Designing an antibody Fv against CheW

The site on Acetivibrio CheW posed a problem of mixed chemistry. An exposed tryptophan and a patch of aliphatic side chains lay among glutamates, an arginine and a lysine, so a binder had to cover greasy surface while accommodating charges of both signs. All structures and outcomes here were computed, and none was confirmed by experiment.

The target sequence was: MSQQYVIFKLNDKYFGVNIAHVMEIIWPQKVFKVPDTPPYVEGLINVRGKVFALLNLKEKFRLPDTKVMDEEAKMIIVMINSKTLAFMVDVVEEIISIEDEEIVAVSDSSLSHCKKYLKGTAKFGDRSILLIDFEPILNETQK

The starting Fv was: VH: DVQLQESGPSLVKPSQTLSLTCSVTGDSVSNDDWSWIRKFPGNRLEYMGYVLQDGKTFYNPSLKSRISITRDTSKNQYYLDLNSVTTEDTATYYCANFNGEYWGQGTLVTVSA VL: DIVLTQSPATLSVTPGNSVSLSCRASQSVKILLHWYQQKSHESPRLLIKFTMLRMSGIPSRFSGSGSGTDFTLSINSVETEDFGMYFCQQDVQRNITFGGGTKLEIK

Here is the predicted structure of the unmutated complex.
């Protein structure tokens, strides 16, 4: 069975999210800071009167927080079971089809701390793509 | 529902400033990013520029020194000023939110002596 | 500036038939390519964002495909309300541009 994924980058790493869960891709919005939130919560964004929590995925996945130029950065809003969240990405690349059989378990020991948020990895050309499952992340942030 | 409506002159003389107002209802102008787009005779669209929620503006380089986009949250409006117009600025002018979901009805502006 | 070239300029079709409209970018816009419809005496209407994400309320006969520099809007079984202008737009850079448009008209 094949599913389509939106491919994006955080630093030099390729990630994918199932397009069926993507609600919107937007230019970066003003972030309203909220006190007493976990370090990986950047704050809130207001998109046409609707409020979303903005997560720092680099912090969540313990990646270096490198600055990127604003002209390529985007925010992606995902929705699963009426729960939503947003996150910043360095660049949105493409949409690709990945067969479920091509998805293998994450074997990189440096990613052991975030395996529960990963559906697995898949190869596309000479790229290795980390497929994110946002449902565990949504359940943690929206009690 | 969010609604946008353009207002301003329908006739402007060459070398003058074209000033248009977009009135926003159904949401605060501070809650979105807002654009001006125009359609020339012959059905060509031009993205003129936009103002972001944080107040930053971006302008089409072909209009850079002539264009200004501002907003007034107390009136729930945003504005286009286009300086030094010529007959080539004759077009239908639209206000829209940046993501393209809400558009005004458009206002035809003719630049003629 | 990123130039978007739409072809054909005019496309004549009998209702019930299917069509494809082309948009080609002068450099890669990745998937940041959007499609608008504009009927006579109406404002533009956003159909599809990010190459293939259909907006709410847009009929399923509209679909988008492509990536990089070559993009297609497909209309399966054209209906009489579909006639009008179609524009592609990119926002991969802050200088946002439109294509020149394709006029879809009754044959």

Numbering runs sequentially along each chain. Binder residues carry HC (heavy chain) or LC (light chain), and residues without a prefix belong to CheW. At the start, the HC loops faced Q29, N46 and R48, the LC loops lay against I19, I25 and V91 to I95, and both chains met W27. Each candidate was made from, and compared with, the best design so far, called the parent sequence.

The first candidate was HC D32E/Q53G. HC D32 in CDR-H1 rested against R48, and HC Q53 in CDR-H2 hydrogen-bonded to the N46 backbone. Binding-wise, the variant was predicted to be severely impaired. It could not be placed reliably on CheW. Glycine has no side chain to make that hydrogen bond, and the longer acid may have fitted poorly, but the two effects were not separated.

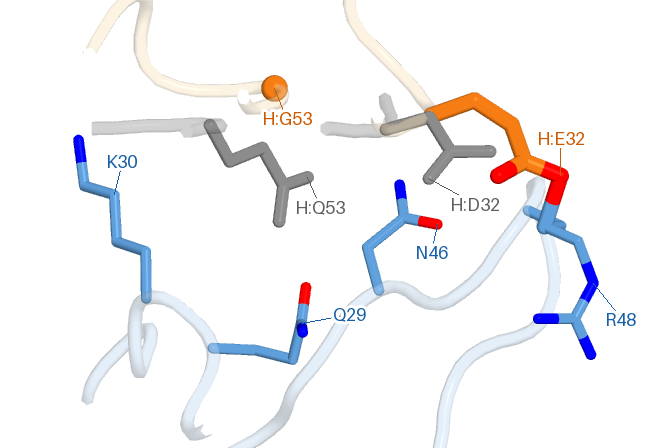
HC D32E/Q53G near Q29, N46 and R48, with old side chains in gray, new ones in orange and target residues in blue. Throughout, dashed lines are the polar contacts of just the one model drawn; the text goes by what most predictions agree on, which may be fewer bonds.

HC N31H came with LC R94H. HC N31 hydrogen-bonded to N46 and, backbone to backbone, to R48, while LC R94 in CDR-L3 lay on W27 and formed a salt bridge with D70. For this pair, the computed binding verdict was unfavorable. No dependable pose emerged. Histidine is shorter than arginine and mostly neutral, so it may have served the acidic loop around D70 poorly.

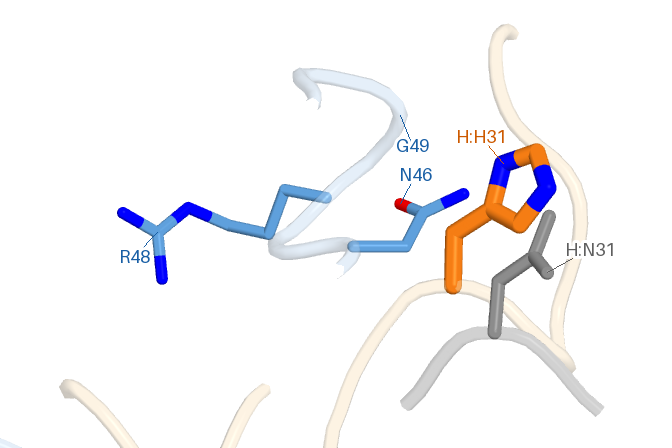
HC N31H beside N46, R48 and G49.

In HC D27G with LC I31L, the aspartate had only grazed R48 and G49, whereas the CDR-L1 isoleucine sat against V92, E94 and I95. Interaction with the target was predicted to be essentially unaffected. Glycine made no lasting contact and leucine kept the same neighbors, suggesting that the aspartate was dispensable and that either aliphatic isomer fitted. The parent sequence was retained.

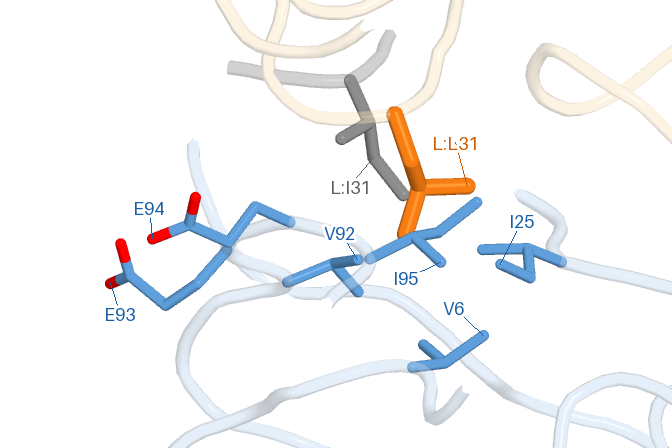
LC I31L among V6, I25, V92, E94 and I95.

LC I31F/R94Y put aromatic rings in place of that same isoleucine and the arginine spanning W27 and D70. Modelled binding was greatly impaired, and the Fv found no convincing position. Phenylalanine may have been too bulky for a spot that accepted leucine, and tyrosine could not form the salt bridge. Either could have been responsible.

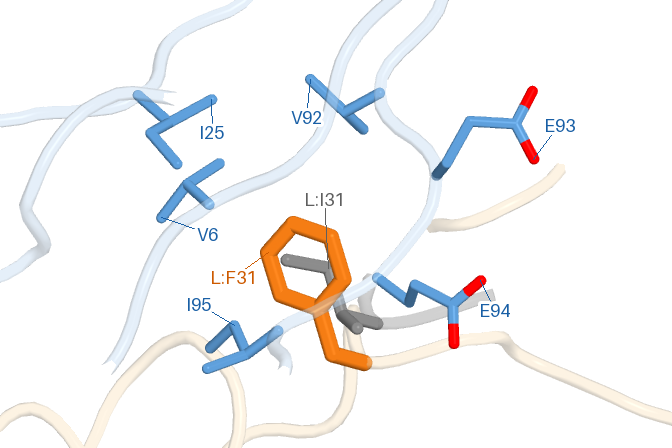
LC I31F with V6, I25, V92, E94 and I95 around it.

Next came LC K30H/L53V. LC K30 in CDR-L1 lay along V91 and E93 and paired with the E93 carboxylate, and LC L53 in CDR-L2 touched I19. The predicted verdict was strongly unfavorable. With no trustworthy pose to inspect, the loss of a long cation beside E93 was a plausible cause, although the shorter valine could have contributed.

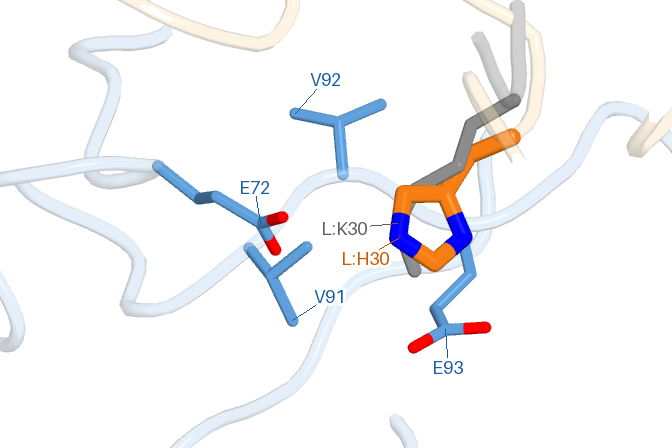
LC K30H near E72, V91, V92 and E93.

HC S30T with LC K30Y changed a serine that had no stable target contact, along with the lysine paired with E93. Interaction was expected to be heavily disfavored, and the placement was again uncertain. Since the serine mutation was conservative, suspicion fell mainly on the uncharged tyrosine.

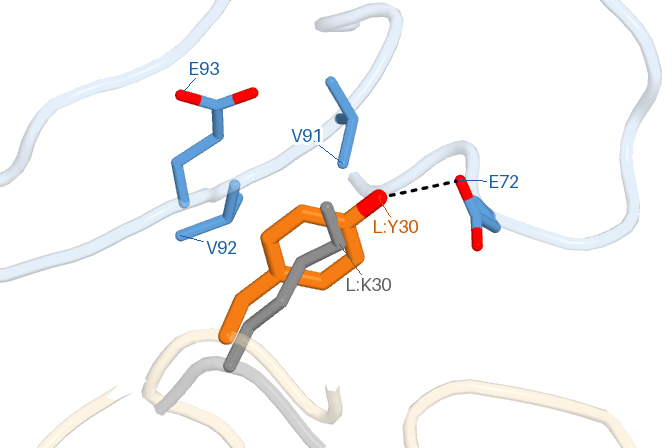
LC K30Y near E72, V91, V92 and E93.

HC D27E/N31L altered the peripheral aspartate near R48 and the asparagine bonded to N46 and R48. Binding-wise, the prediction was about unchanged, so the parent sequence stayed. Glutamate reached R48, and leucine leaned on N46 without hydrogen-bonding to it, while LC K30 slipped off V91. The backbone bond to R48 survived, as such bonds need no particular side chain, which may explain the tolerance.

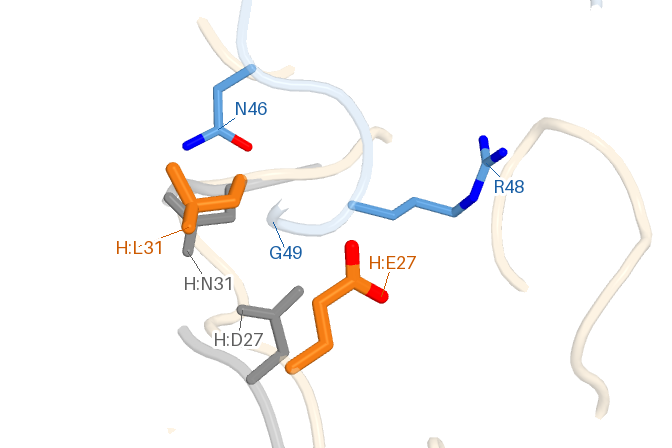
HC D27E/N31L beside N46, R48 and G49.

In LC L32F/M52N, the CDR-L1 leucine had been at the fringe of K74, and the CDR-L2 methionine had covered I19 and I95. The computed verdict was neutral, and neither mutation was kept. Phenylalanine reached I25, K74 and V92, but the short asparagine only skimmed Q4, I19 and I95. LC L53 lost I19, and LC K30 left V91 and traded E93 for E72. Gains and losses may have cancelled.

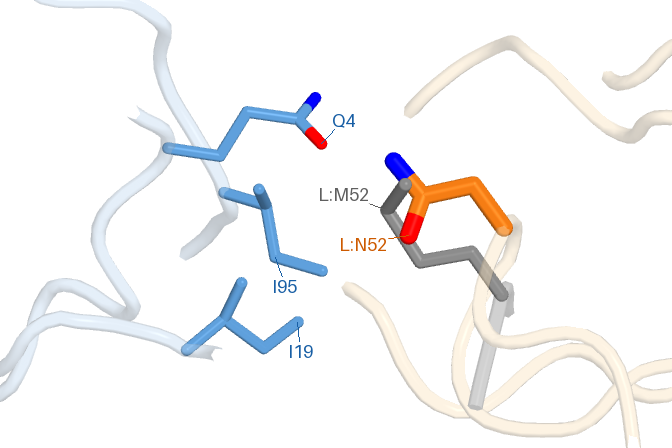
LC M52N near Q4, I19 and I95.

LC K30R/L32M replaced the lysine on V91 and E93 and the leucine near K74. Interaction with the target was predicted to be favored, and this became the parent sequence. Arginine formed salt bridges with both E72 and E93 and lay against V92, while methionine reached I25. The broad guanidinium group probably suited the paired acids, and the flexible methionine added nonpolar contact. Together they apparently outweighed the lost hydrogen bonds from HC D33 to Q29 and HC Q53 to N46.

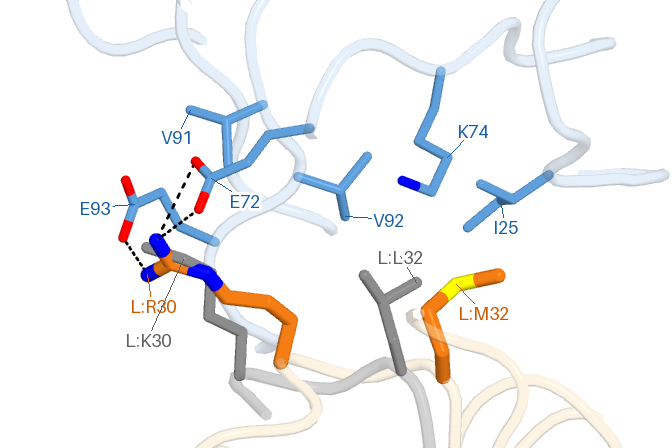
LC K30R/L32M among I25, E72, K74, V92 and E93.

LC R30F/L53I then exchanged the arginine bridging E72 and E93 and the leucine on I19. Predicted binding was badly impaired, with no reliable pose. As with histidine and tyrosine, a ring in place of the cation at LC position 30 accompanied a large loss, consistent with a need for positive charge there.

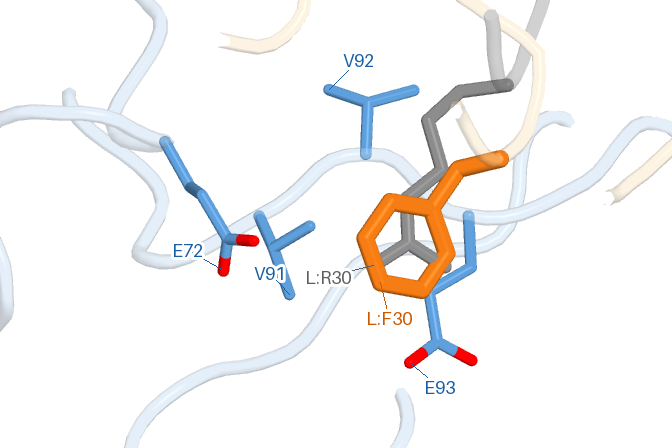
LC R30F near E72, V91, V92 and E93.

LC L53G/V92I changed the leucine on I19 and a CDR-L3 valine that had only marginal contact with W27 and K74. The modelled verdict was sharply unfavorable, and no well-defined complex was obtained. Glycine would have uncovered I19 and loosened the loop, though crowding by isoleucine could not be excluded.

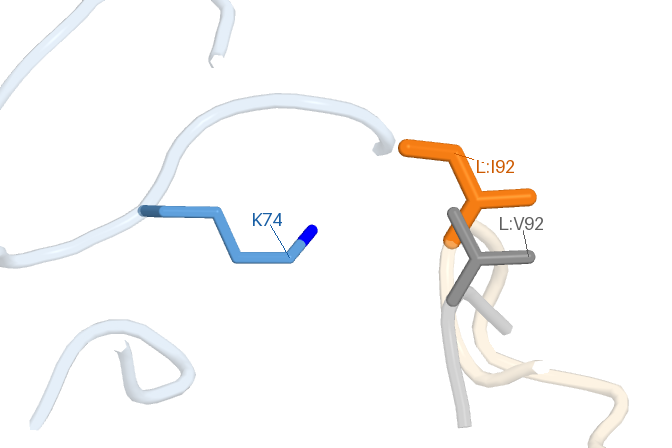
LC V92I next to K74.

HC N31D was paired with LC R94F. In this parent sequence, the asparagine only brushed R48 and G49, and the arginine rested on W27. Interaction was predicted to be strongly disfavored. Yet aspartate hydrogen-bonded to N46 and the R48 backbone, phenylalanine met W27 and E71, and HC contacts with Q29, N46 and R48 returned. The contacts did not explain the result, although both mutations made the Fv more negative against a largely acidic site.

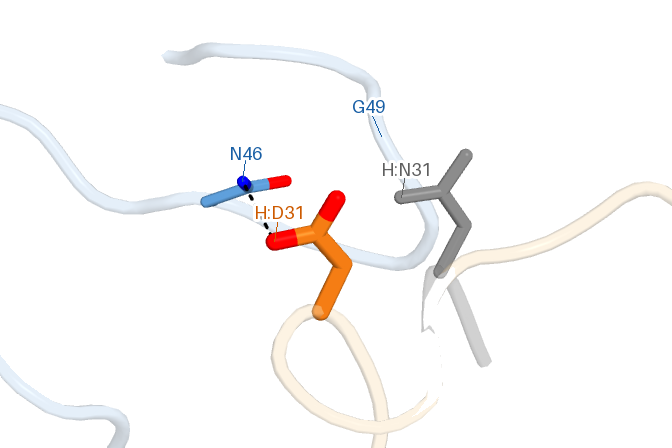
HC N31D beside N46 and G49.

LC D91S/Q93R concerned CDR-L3, where the aspartate made a backbone hydrogen bond with W27 and the glutamine lightly touched that residue. Binding-wise, the variant was predicted to be improved, and it became the parent sequence. Serine kept the bond, arginine remained peripheral to W27, and LC K49 gained a salt bridge with E24. With so little local change, the benefit may have come from a more positive loop near the target's acids.

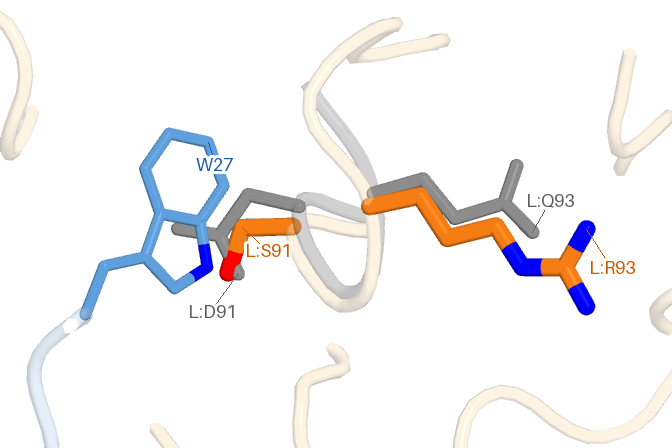
LC D91S/Q93R beside W27.

HC D32T with LC R93W replaced the aspartate against R48 and the new arginine at the edge of W27. The computed verdict was neutral, leaving the parent sequence in place. Threonine still met R48, and tryptophan settled against E71. Neither charge appeared essential here, though the new packing may have offset a loss.

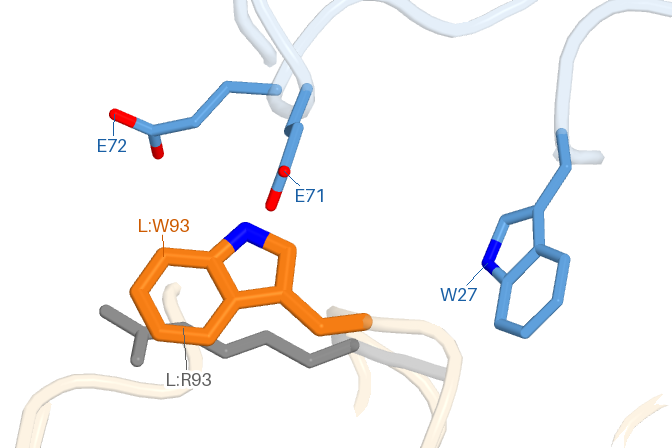
LC R93W near W27, E71 and E72.

LC L53P/S91E changed the leucine on I19 and the serine bonded through its backbone to W27. Interaction was expected to be disfavored. Proline still touched I19, but glutamate lost the bond and only grazed I25, W27 and K74. LC R93 gained salt bridges with E71 and E72, while HC Y50 left W27, LC I31 left V6 and LC K49 left E24. A larger acid at LC position 91 may have shifted the interface, or proline may have strained CDR-L2.

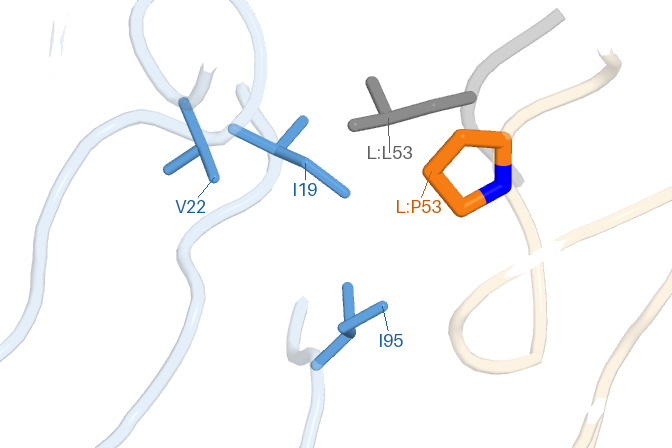
LC L53P near I19, V22 and I95.

In LC M52Q/R94K, the methionine had been lying against Q4, I19 and I95, and the arginine against W27. Modelled binding was improved, and both mutations entered the parent sequence. Glutamine kept I19 and I95 and hydrogen-bonded to Q4, probably because it offered a polar tip with the reach that asparagine lacked. Lysine moved against E71 and made a backbone hydrogen bond with it. LC V92 and LC R93 engaged E72, the latter by a salt bridge, although LC K49 lost E24.

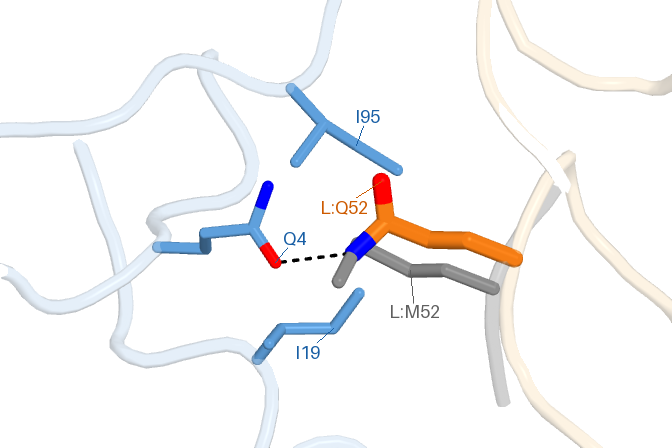
LC M52Q among Q4, I19 and I95.

HC N99S with LC L53V altered a CDR-H3 asparagine on the margin of E24 and R48, and the leucine on I19. The predicted verdict was neutral, and the parent sequence stood. Serine stayed near R48, and valine held I19. Salt bridges formed from HC E101 to R48 and LC K49 to E24, while LC S67 left E94. Valine's acceptability here pointed to LC K30H as the likelier problem in the earlier pairing, albeit in a different background.

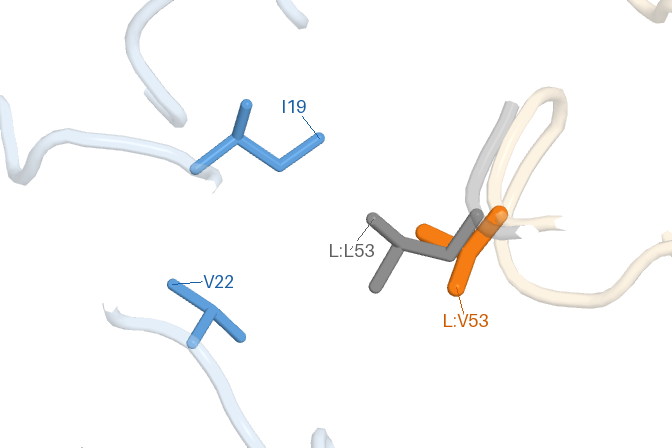
LC L53V near I19 and V22.

The best design overall carried LC K30R/L32M/M52Q/D91S/Q93R/R94K with an unchanged HC. Its interface was confidently modelled, and its predicted binding was far better than that of the start.

Its sequence was: VH: DVQLQESGPSLVKPSQTLSLTCSVTGDSVSNDDWSWIRKFPGNRLEYMGYVLQDGKTFYNPSLKSRISITRDTSKNQYYLDLNSVTTEDTATYYCANFNGEYWGQGTLVTVSA VL: DIVLTQSPATLSVTPGNSVSLSCRASQSVRIMLHWYQQKSHESPRLLIKFTQLRMSGIPSRFSGSGSGTDFTLSINSVETEDFGMYFCQQSVRKNITFGGGTKLEIK

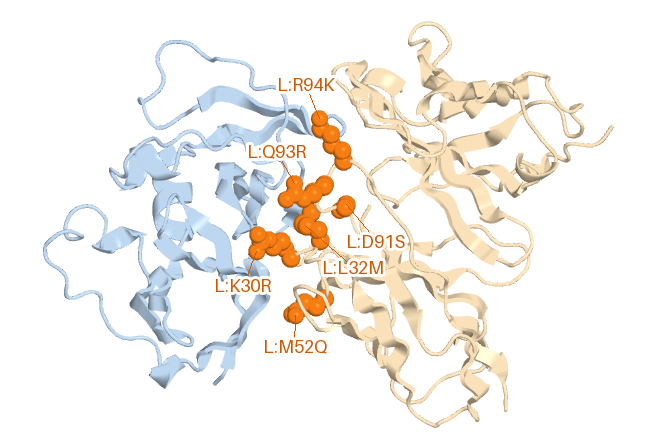
The final complex, with CheW in pale blue, the Fv in pale orange and side chains that differ from the start as orange spheres.

The predictions favored long cations facing the target's acids, above all arginine at LC position 30 between E72 and E93. LC R93 also paired with E71 and E72, though it was replaceable in an earlier background, and LC K94 lay against E71. The nonpolar patch suited moderate aliphatic side chains: isoleucine or leucine at LC position 31 against V92 and I95, methionine at LC position 32 on I25 alongside LC F50, and leucine or valine at LC position 53 on I19. Glutamine at LC position 52 served both that patch and Q4. W27 was enclosed by HC Y50, HC F98 and LC I96, with a small serine at LC position 91 bonding through its backbone. HC N31 and HC D32 held R48 but accepted some substitutions.

The predictions argued against rings at LC positions 30 and 94 and, more tentatively, against phenylalanine at LC position 31, glutamate at LC position 91, and glycine at position 53 of either chain. Because every mutation was tested in a pair, these preferences remained inferences.